The target is a TetR family transcriptional regulator from Micrococcales.

Target sequence: MTEGAGMRRLGREGLLKESLSALAENSQASMLEIASAIGVGRTTLYRHFGDREALVAEVARLGARMFGRAVLDARPEAGTGLEAVERMCERLFALPEVLTLMFADDPIVTDDAFAEAAPDGSDDDVLEWVIARGQADGSITEEVPVTWAAMYVFLTIGSGHLFGLSEDSAEPERRRRALELTIRAVRKTLAAD

Starting binder sequence: KDSKTAFYLQLWQIVLPLAKPLAEDSDDSDPEDFYILLNELIAEVADLFFDDDDDDDFKKKKK

The two are predicted to dock like this:
Amino acid sequence: MTEGAGMRRLGREGLLKESLSALAENSQASMLEIASAIGVGRTTLYRHFGDREALVAEVARLGARMFGRAVLDARPEAGTGLEAVERMCERLFALPEVLTLMFADDPIVTDDAFAEAAPDGSDDDVLEWVIARGQADGSITEEVPVTWAAMYVFLTIGSGHLFGLSEDSAEPERRRRALELTIRAVRKTLAAD
Amino acid sequence: KDSKTAFYLQLWQIVLPLAKPLAEDSDDSDPEDFYILLNELIAEVADLFFDDDDDDDFKKKKK
């Protein structure tokens, strides 16, 4: 196991973040393929993580933590509830690799990863809290239950992300469009009035 | 203890096989059609979860 001048030098956290990116590009990548994508030796990954299953589990937990952090960084307490939901959409769309790992048909960032990211079992669903606040402040319609609106927002984010992943043409333009359509759908469905 | 995000990911796995063909067949010239069809699908899935006869497709599909 060498880290010679021709190979990237990454700490364990850097290796994990780069592995997340590699798995977002190819969720079926072998340890050799992940190491090649990062620019490190396969032995380096085995030394830090043990095996592929262990690396993938840590990537999943990292993805779940990045998702939760983005939700909090959207400042859910600021402005109207609807504005907070819109900021959450914007923050989450800035994490295309995490969304890819979550919304795939064979996902790496799974329900187990979210459960492990909140090991105290706390019931801290920020999205529902923001929606309830929006209903109270008059920005979000009261015609649907909070839980319905939360499911709608979450599924619409996944669908917008799926739309943004279409073929290889105009990728930055398509992702901006995907976010725009996602926010438009949320406004049309949930805005009061 | 289940997180709400974990629950929503399980619901996404119900939506995905229905949404994926729509996304793969859409083109940039008319993204409105994808938006309309997909929002109708999402609303139907959400309504099934809130059916008063809640005995309840979600539990069967969760398994």

Every structure and every change in binding here is computed rather than measured.

## Design 1

Is predicted binding impaired by Q13Y/P31E/F49M, compared with the reference (the best design so far, here the starting binder)?

Prediction: Yes, it is severely impaired, and the variant cannot be placed reliably on the target. In the reference, binder Q13 hydrogen-bonds to the backbone of target A104, P31 rests against target F163 and L181, and F49 has no lasting contact. A charged glutamate beside those two nonpolar residues may be costly, as may a bulky ring at position 13, but the edits cannot be separated.

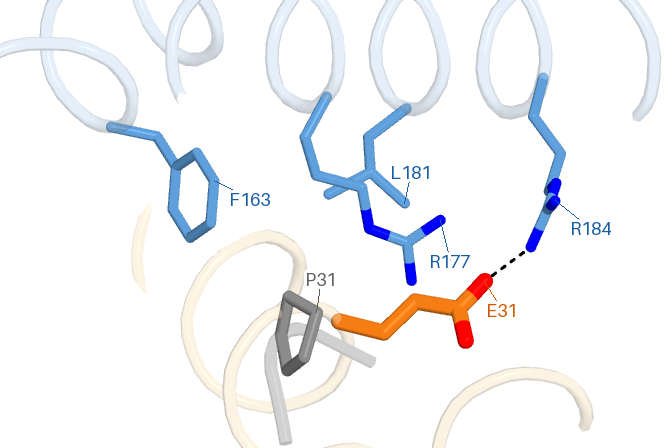
P31E near target F163, R177, L181 and R184, with the old side chain gray, the new one orange and target residues blue. These views use one predicted model apiece and draw its polar contacts as dashes; the text goes by what most predictions agree on, which may be fewer bonds.

## Design 2

Is the A6S/L9I/L16F variant predicted to bind the target more strongly?

Prediction: No, it appears to bind more weakly, and its position is uncertain. In the reference's first helix, A6 touches target D111, L9 nestles among target M102, T110, F114 and F154, and L16 meets target D105 and L162. Isoleucine branches closer to the backbone than leucine and may fit that largely nonpolar pocket less well, though either companion edit could be responsible.

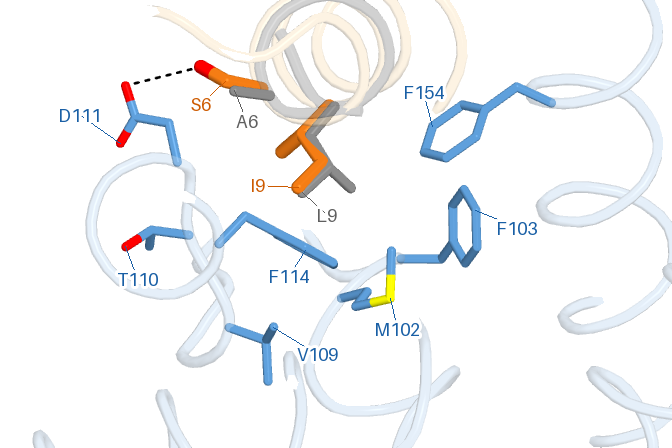
L9I and A6S near target M102, T110, D111, F114 and F154.

## Design 3

Does L38R/N39Q reduce the binder's predicted affinity for the target?

Prediction: No, affinity seems to increase greatly. Both edits lie in the binder's second helix. L38 only leans on target S159, whereas R38 hydrogen-bonds to its side chain and backbone and reaches target L162. N39 bonds to target Y152 alone; the longer Q39 bonds to Y152, T156 and S159 and touches A185. Binder E32 also switches its salt bridge from target R184 to R177. Satisfying this cluster of hydroxyl groups plausibly explains the gain. Both edits carry forward into the new reference.

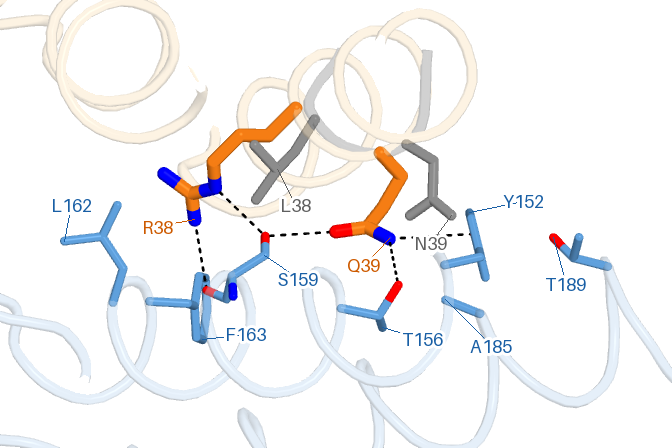
N39Q and L38R with target Y152, T156, S159, L162 and A185.

## Design 4

What is D2M/T5I/Y35F expected to do to binding?

Prediction: It enhances binding. Binder T5 touches target F114 and F154, while I5 lies against F67 and F114, an aromatic patch that should suit a nonpolar side chain. F35 gives up tyrosine's hydrogen bond to the backbone of target L181, but keeps its packing with S159, F163 and L181 and adds A185. Binder D2 only grazes target D124, and M2 has no lasting contact. Better nonpolar packing is a likely reason, though no single edit can be credited. All three join the reference.

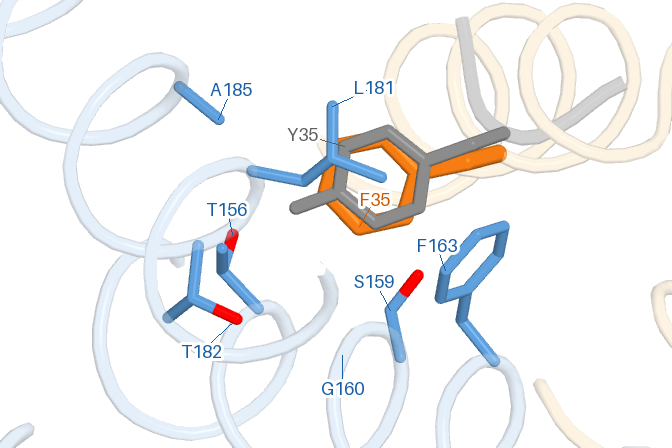
Y35F among target S159, F163, L181 and A185.

## Design 5

Does the L11Y/V45A/A46S variant bind the target more tightly than the reference in the model?

Prediction: No; binding is much weaker. Binder Y11 touches the same target residues as L11, M151 and L155. A45 loses valine's faint contact with L155, and S46 keeps alanine's contact with target W148 but not M151. Binder L16 and R38 both leave target L162. The added hydroxyl groups may suit this greasy surface poorly, although the contacts hardly account for so large a drop.

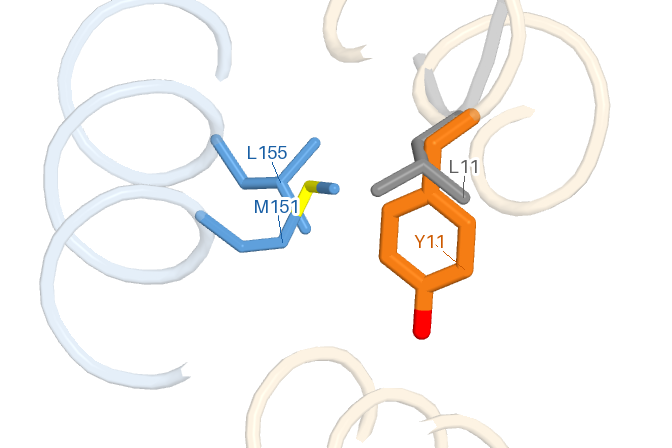
L11Y beside target M151 and L155.

## Design 6

Is modelled binding impaired by S3T/W12Y?

Prediction: Yes, it is badly impaired. Binder W12 spans target F103, L155, G158, S159 and L162 and hydrogen-bonds to the F103 backbone. Y12 bonds to the G158 backbone instead and no longer reaches S159 or L162, while binder V15 loses target L155. In the binder's opening loop, T3 gains a contact with target A115 that S3 lacks. The smaller ring at position 12 is the likelier culprit, since it covers less of the site.

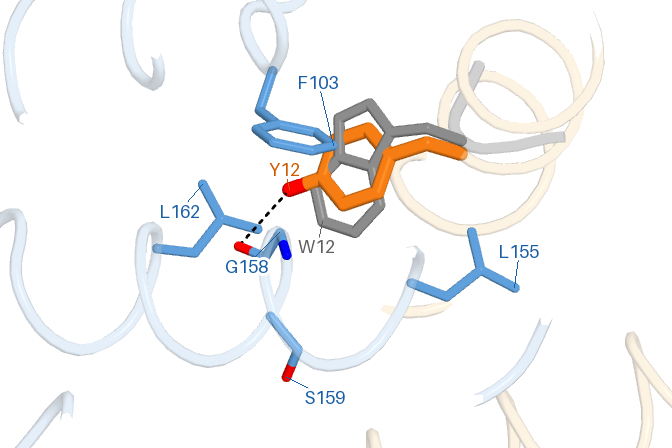
W12Y among target F103, L155, G158, S159 and L162.

## Design 7

Is the A6G/R38V/A43V variant predicted to bind the target more strongly?

Prediction: No, it appears comparable, and the reference stays. Binder G6 retains only a trace of alanine's contact with target D111. V38 loses arginine's hydrogen bonds to target S159 and its contact with L162, and binder Q39 also loses its bond to S159. Meanwhile V43 adds target Y152 to alanine's contact with W148. Either new packing offsets the losses, or the bonds to S159 matter less than design 3 suggests.

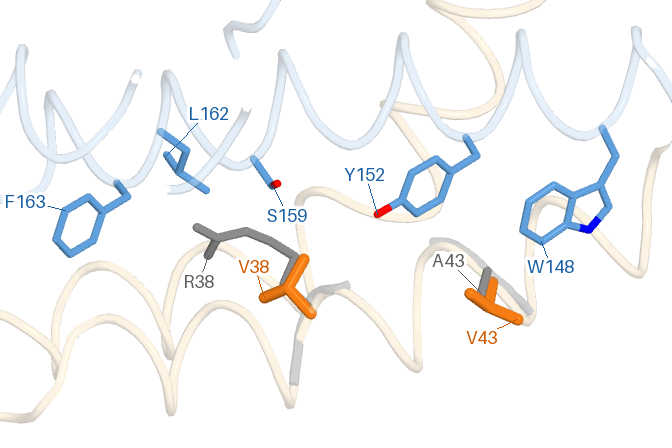
R38V and A43V with target W148, Y152, S159 and L162.

## Design 8

Does A6H/I42M/D51Y reduce the binder's computed affinity for the target?

Prediction: Yes, affinity seems to decrease sharply. Binder H6 adds a hydrogen bond to target D111, which A6 merely touches, while nearby L9 loses target M102. M42 meets target Y152 and L155 just as I42 does, and position 51 has no lasting contact before or after. Histidine might nudge the first helix, or flexible methionine might fit less snugly, but the contacts leave the size of the loss unexplained.

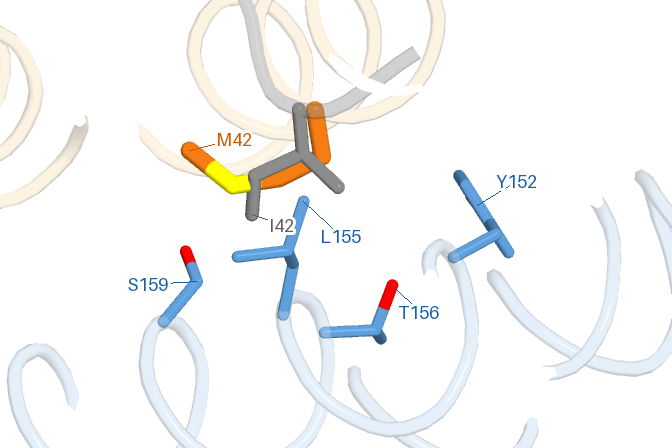
I42M beside target Y152 and L155.

## Design 9

What is I5Y/F49Y expected to do to binding?

Prediction: It leaves binding about the same, so neither edit is kept. Binder Y5 retains isoleucine's contacts with target F67 and F114, adds D123, D124 and F154, and hydrogen-bonds to the D123 backbone. Position 49 only brushes target M151 with either ring. Position 5 evidently has room for a larger side chain, but the extra contacts bring no net gain, perhaps because covering acidic residues displaces favorable water.

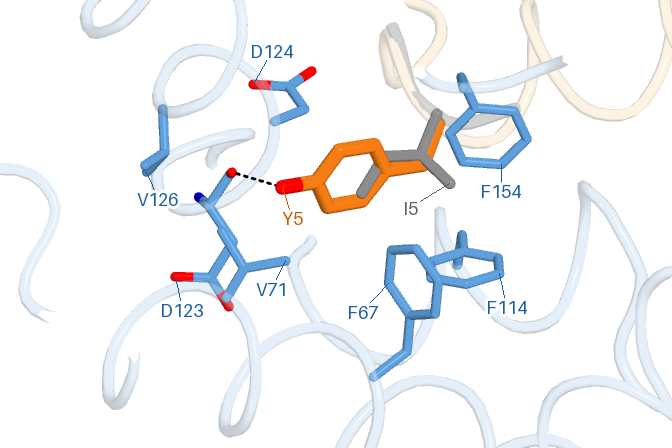
I5Y with target F67, F114, D123, D124 and F154.

## Design 10

Does the V15E/R38P/F49E variant bind the target more tightly than the reference in the model?

Prediction: No; binding is far weaker, and no dependable arrangement emerges. In the reference, binder V15 rests on target L155, F49 skims target M151, and R38 bonds to target S159. The glutamates put charge where nonpolar contacts were, and proline can disrupt the second helix. Since design 7 tolerates valine at position 38, helix distortion or misplaced charge is a likelier cause than losing arginine's bonds.

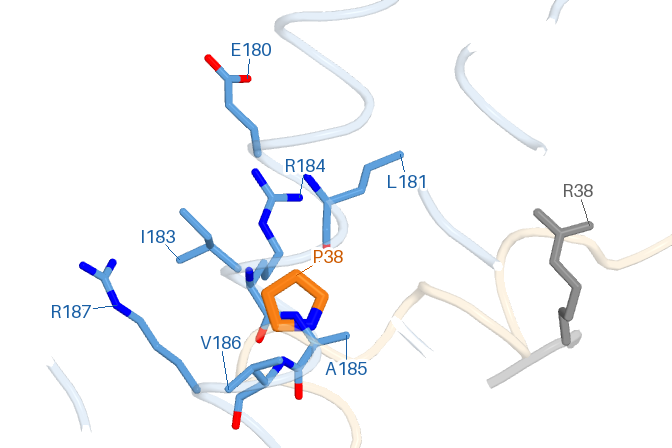
R38P, with the variant laid onto the reference's pose and target L181, R184 and A185 drawn.

## Design 11

Is predicted binding impaired by L9A/D47K/D51E?

Prediction: Yes, it is heavily impaired. Binder L9 fills the space among target M102, T110, F114 and F154, whereas A9 scarcely reaches F154. K47 lies against target W148 without aspartate's hydrogen bond, and position 51 still has no lasting contact. A new salt bridge from binder E40 to target K188 does not compensate. The emptied pocket is a plausible cause, consistent with design 2, though the lost bond may contribute.

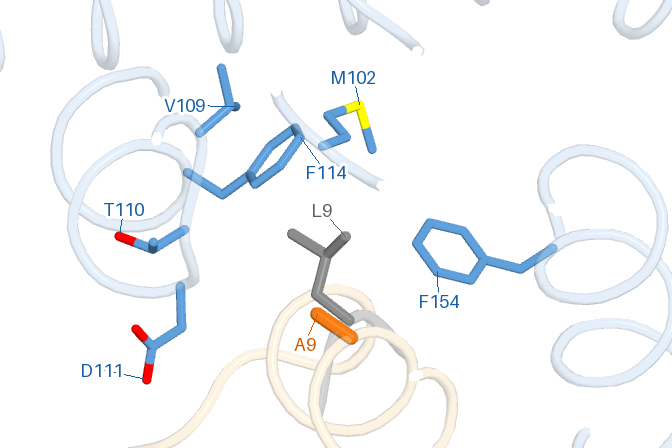
L9A with target M102, T110, F114 and F154.

## Design 12

Is the W12Y/A43V variant predicted to bind the target more strongly?

Prediction: No, it appears to bind much more weakly. Binder Y12 keeps target F103, L155 and G158, but loses tryptophan's backbone hydrogen bond and its contacts with S159 and L162. Binder F7, V15 and L16 also lose contacts, while V43 again adds target Y152. A43V is tolerated in design 7, and W12Y also appears in the much weaker design 6, so the evidence points to the missing tryptophan.

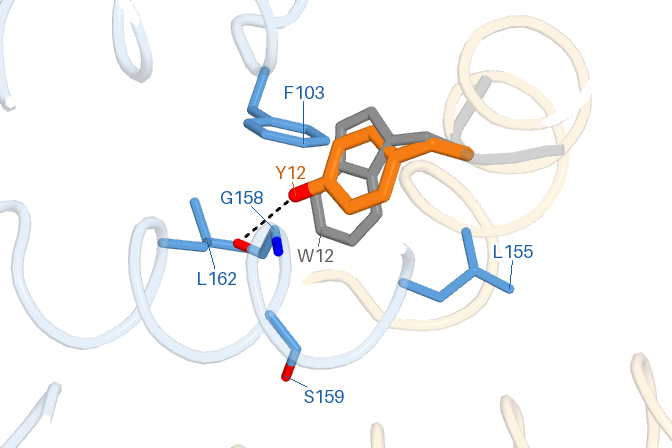
W12Y with target F103, L155, G158, S159 and L162.

## Design 13

Does A6E/E32G/K61R reduce the binder's computed affinity for the target?

Prediction: Yes, affinity seems to decrease. Binder E32 forms a salt bridge with target R177 and lies along F163 and L181; G32 only grazes L181 and R184. Binder E6 touches target D111 as alanine does, but brings a like charge. Position 61, in the third helix, has no lasting contact either way. The lost salt bridge, glycine's poor helix-forming tendency and repulsion at D111 could each play a part.

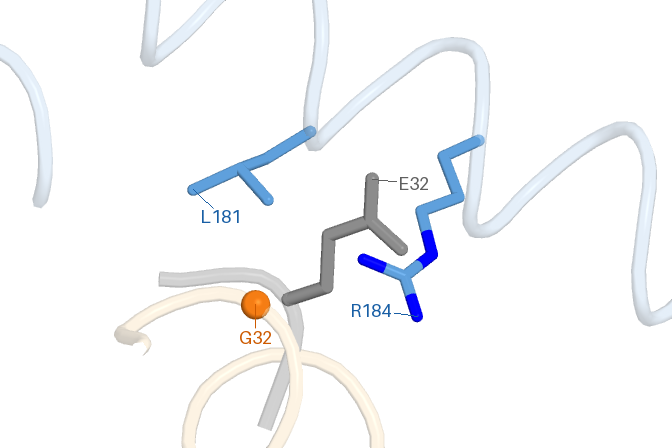
E32G near target L181 and R184, with the old binder laid onto the new pose.

## Design 14

What is V15S/F35N expected to do to binding?

Prediction: It impairs binding greatly, leaving the variant's placement in doubt. In the reference, binder V15 covers target L155, and F35 sits among target S159, F163, L181 and A185. Both replacements are smaller and polar, so each helix probably loses some nonpolar packing. Tyrosine and phenylalanine both fit at position 35, which suggests that the ring is the useful feature.

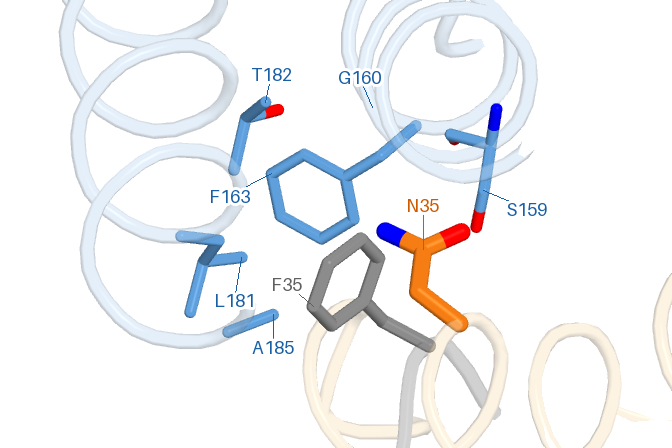
F35N near target S159, F163, L181 and A185, with the variant laid onto the reference's pose.

## Design 15

Does the Y8L/Q39Y variant bind the target more tightly than the reference in the model?

Prediction: No; binding is much weaker, and the modelled complex is unreliable. In the reference, binder Y8 lies against target A150, M151 and F154, and Q39 hydrogen-bonds to target Y152, T156 and S159. Leucine lacks the broad aromatic face, and a rigid tyrosine is unlikely to reproduce the amide's bonds. Either edit could account for the loss.

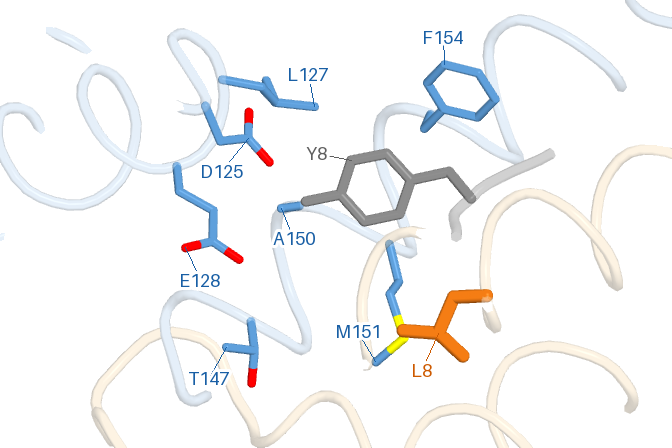
Y8L near target A150, M151 and F154, with the variant laid onto the reference's pose.

## Design 16

Is modelled binding impaired by W12L/L16M?

Prediction: Yes, it is greatly impaired. Binder L12 still touches target F103, L155, G158 and S159, but lacks tryptophan's bond to the F103 backbone and its reach to L162. M16 gives up leucine's contacts with target D105 and L162 and only brushes S159, while binder Q13 loses its bond to target A104. L16M may contribute, but every replacement tried for W12 loses the same bond and the L162 contact, suggesting that both the size and the NH of its ring matter.

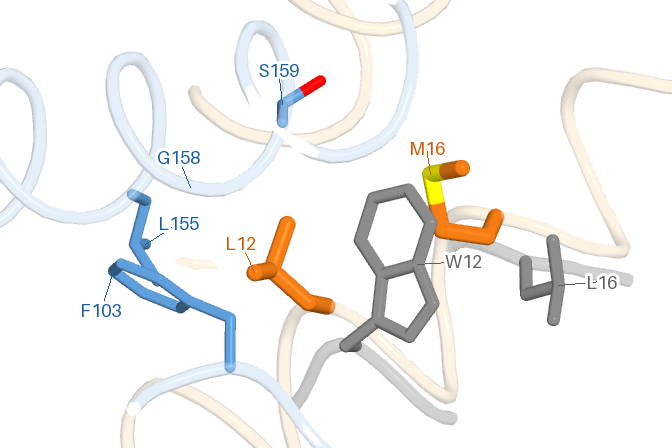
W12L and L16M near target F103, L155, G158 and S159, with the old binder laid onto the new pose.

## What the predictions favor

The best overall is design 4, which carries D2M/T5I/Y35F/L38R/N39Q. It has a confidently modelled interface and is predicted to bind far more strongly than the starting binder.

Final sequence: KMSKIAFYLQLWQIVLPLAKPLAEDSDDSDPEDFFILRQELIAEVADLFFDDDDDDDFKKKKK

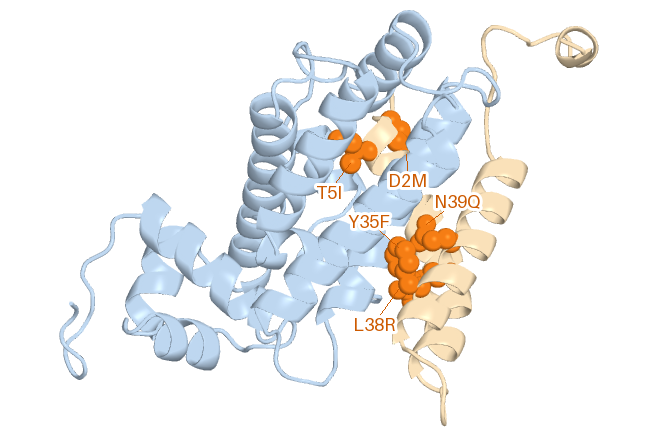
The whole final complex, with the target pale blue, the binder pale orange and side chains that differ from the start as orange spheres.

The predictions favor two binder helices covering a mostly nonpolar target surface. On the first, the best-supported preference is tryptophan at position 12, bonded to the backbone of target F103. Leucine at 9 suits the pocket by target M102, F114 and F154, and tyrosine at 8 lies alongside. Nonpolar L11, V15 and L16 cover target M151, L155 and L162. Position 5 accepts isoleucine or tyrosine against target F67 and F114.

On the second helix, the predictions favor an aromatic ring at 35 against target F163 and L181, and glutamine at 39 among the hydroxyls of target Y152, T156 and S159. Arginine fits at 38 but seems replaceable. Binder I42 and A46 supply nonpolar packing, while E32 and D47 pair with target R177 and W148.

They disfavor shrinking positions 9 or 12, placing polar or charged groups on the nonpolar face, and putting proline or glycine in the second helix, though these lessons all rest on edits made in combination. Extra contacts alone do not guarantee stronger predicted binding.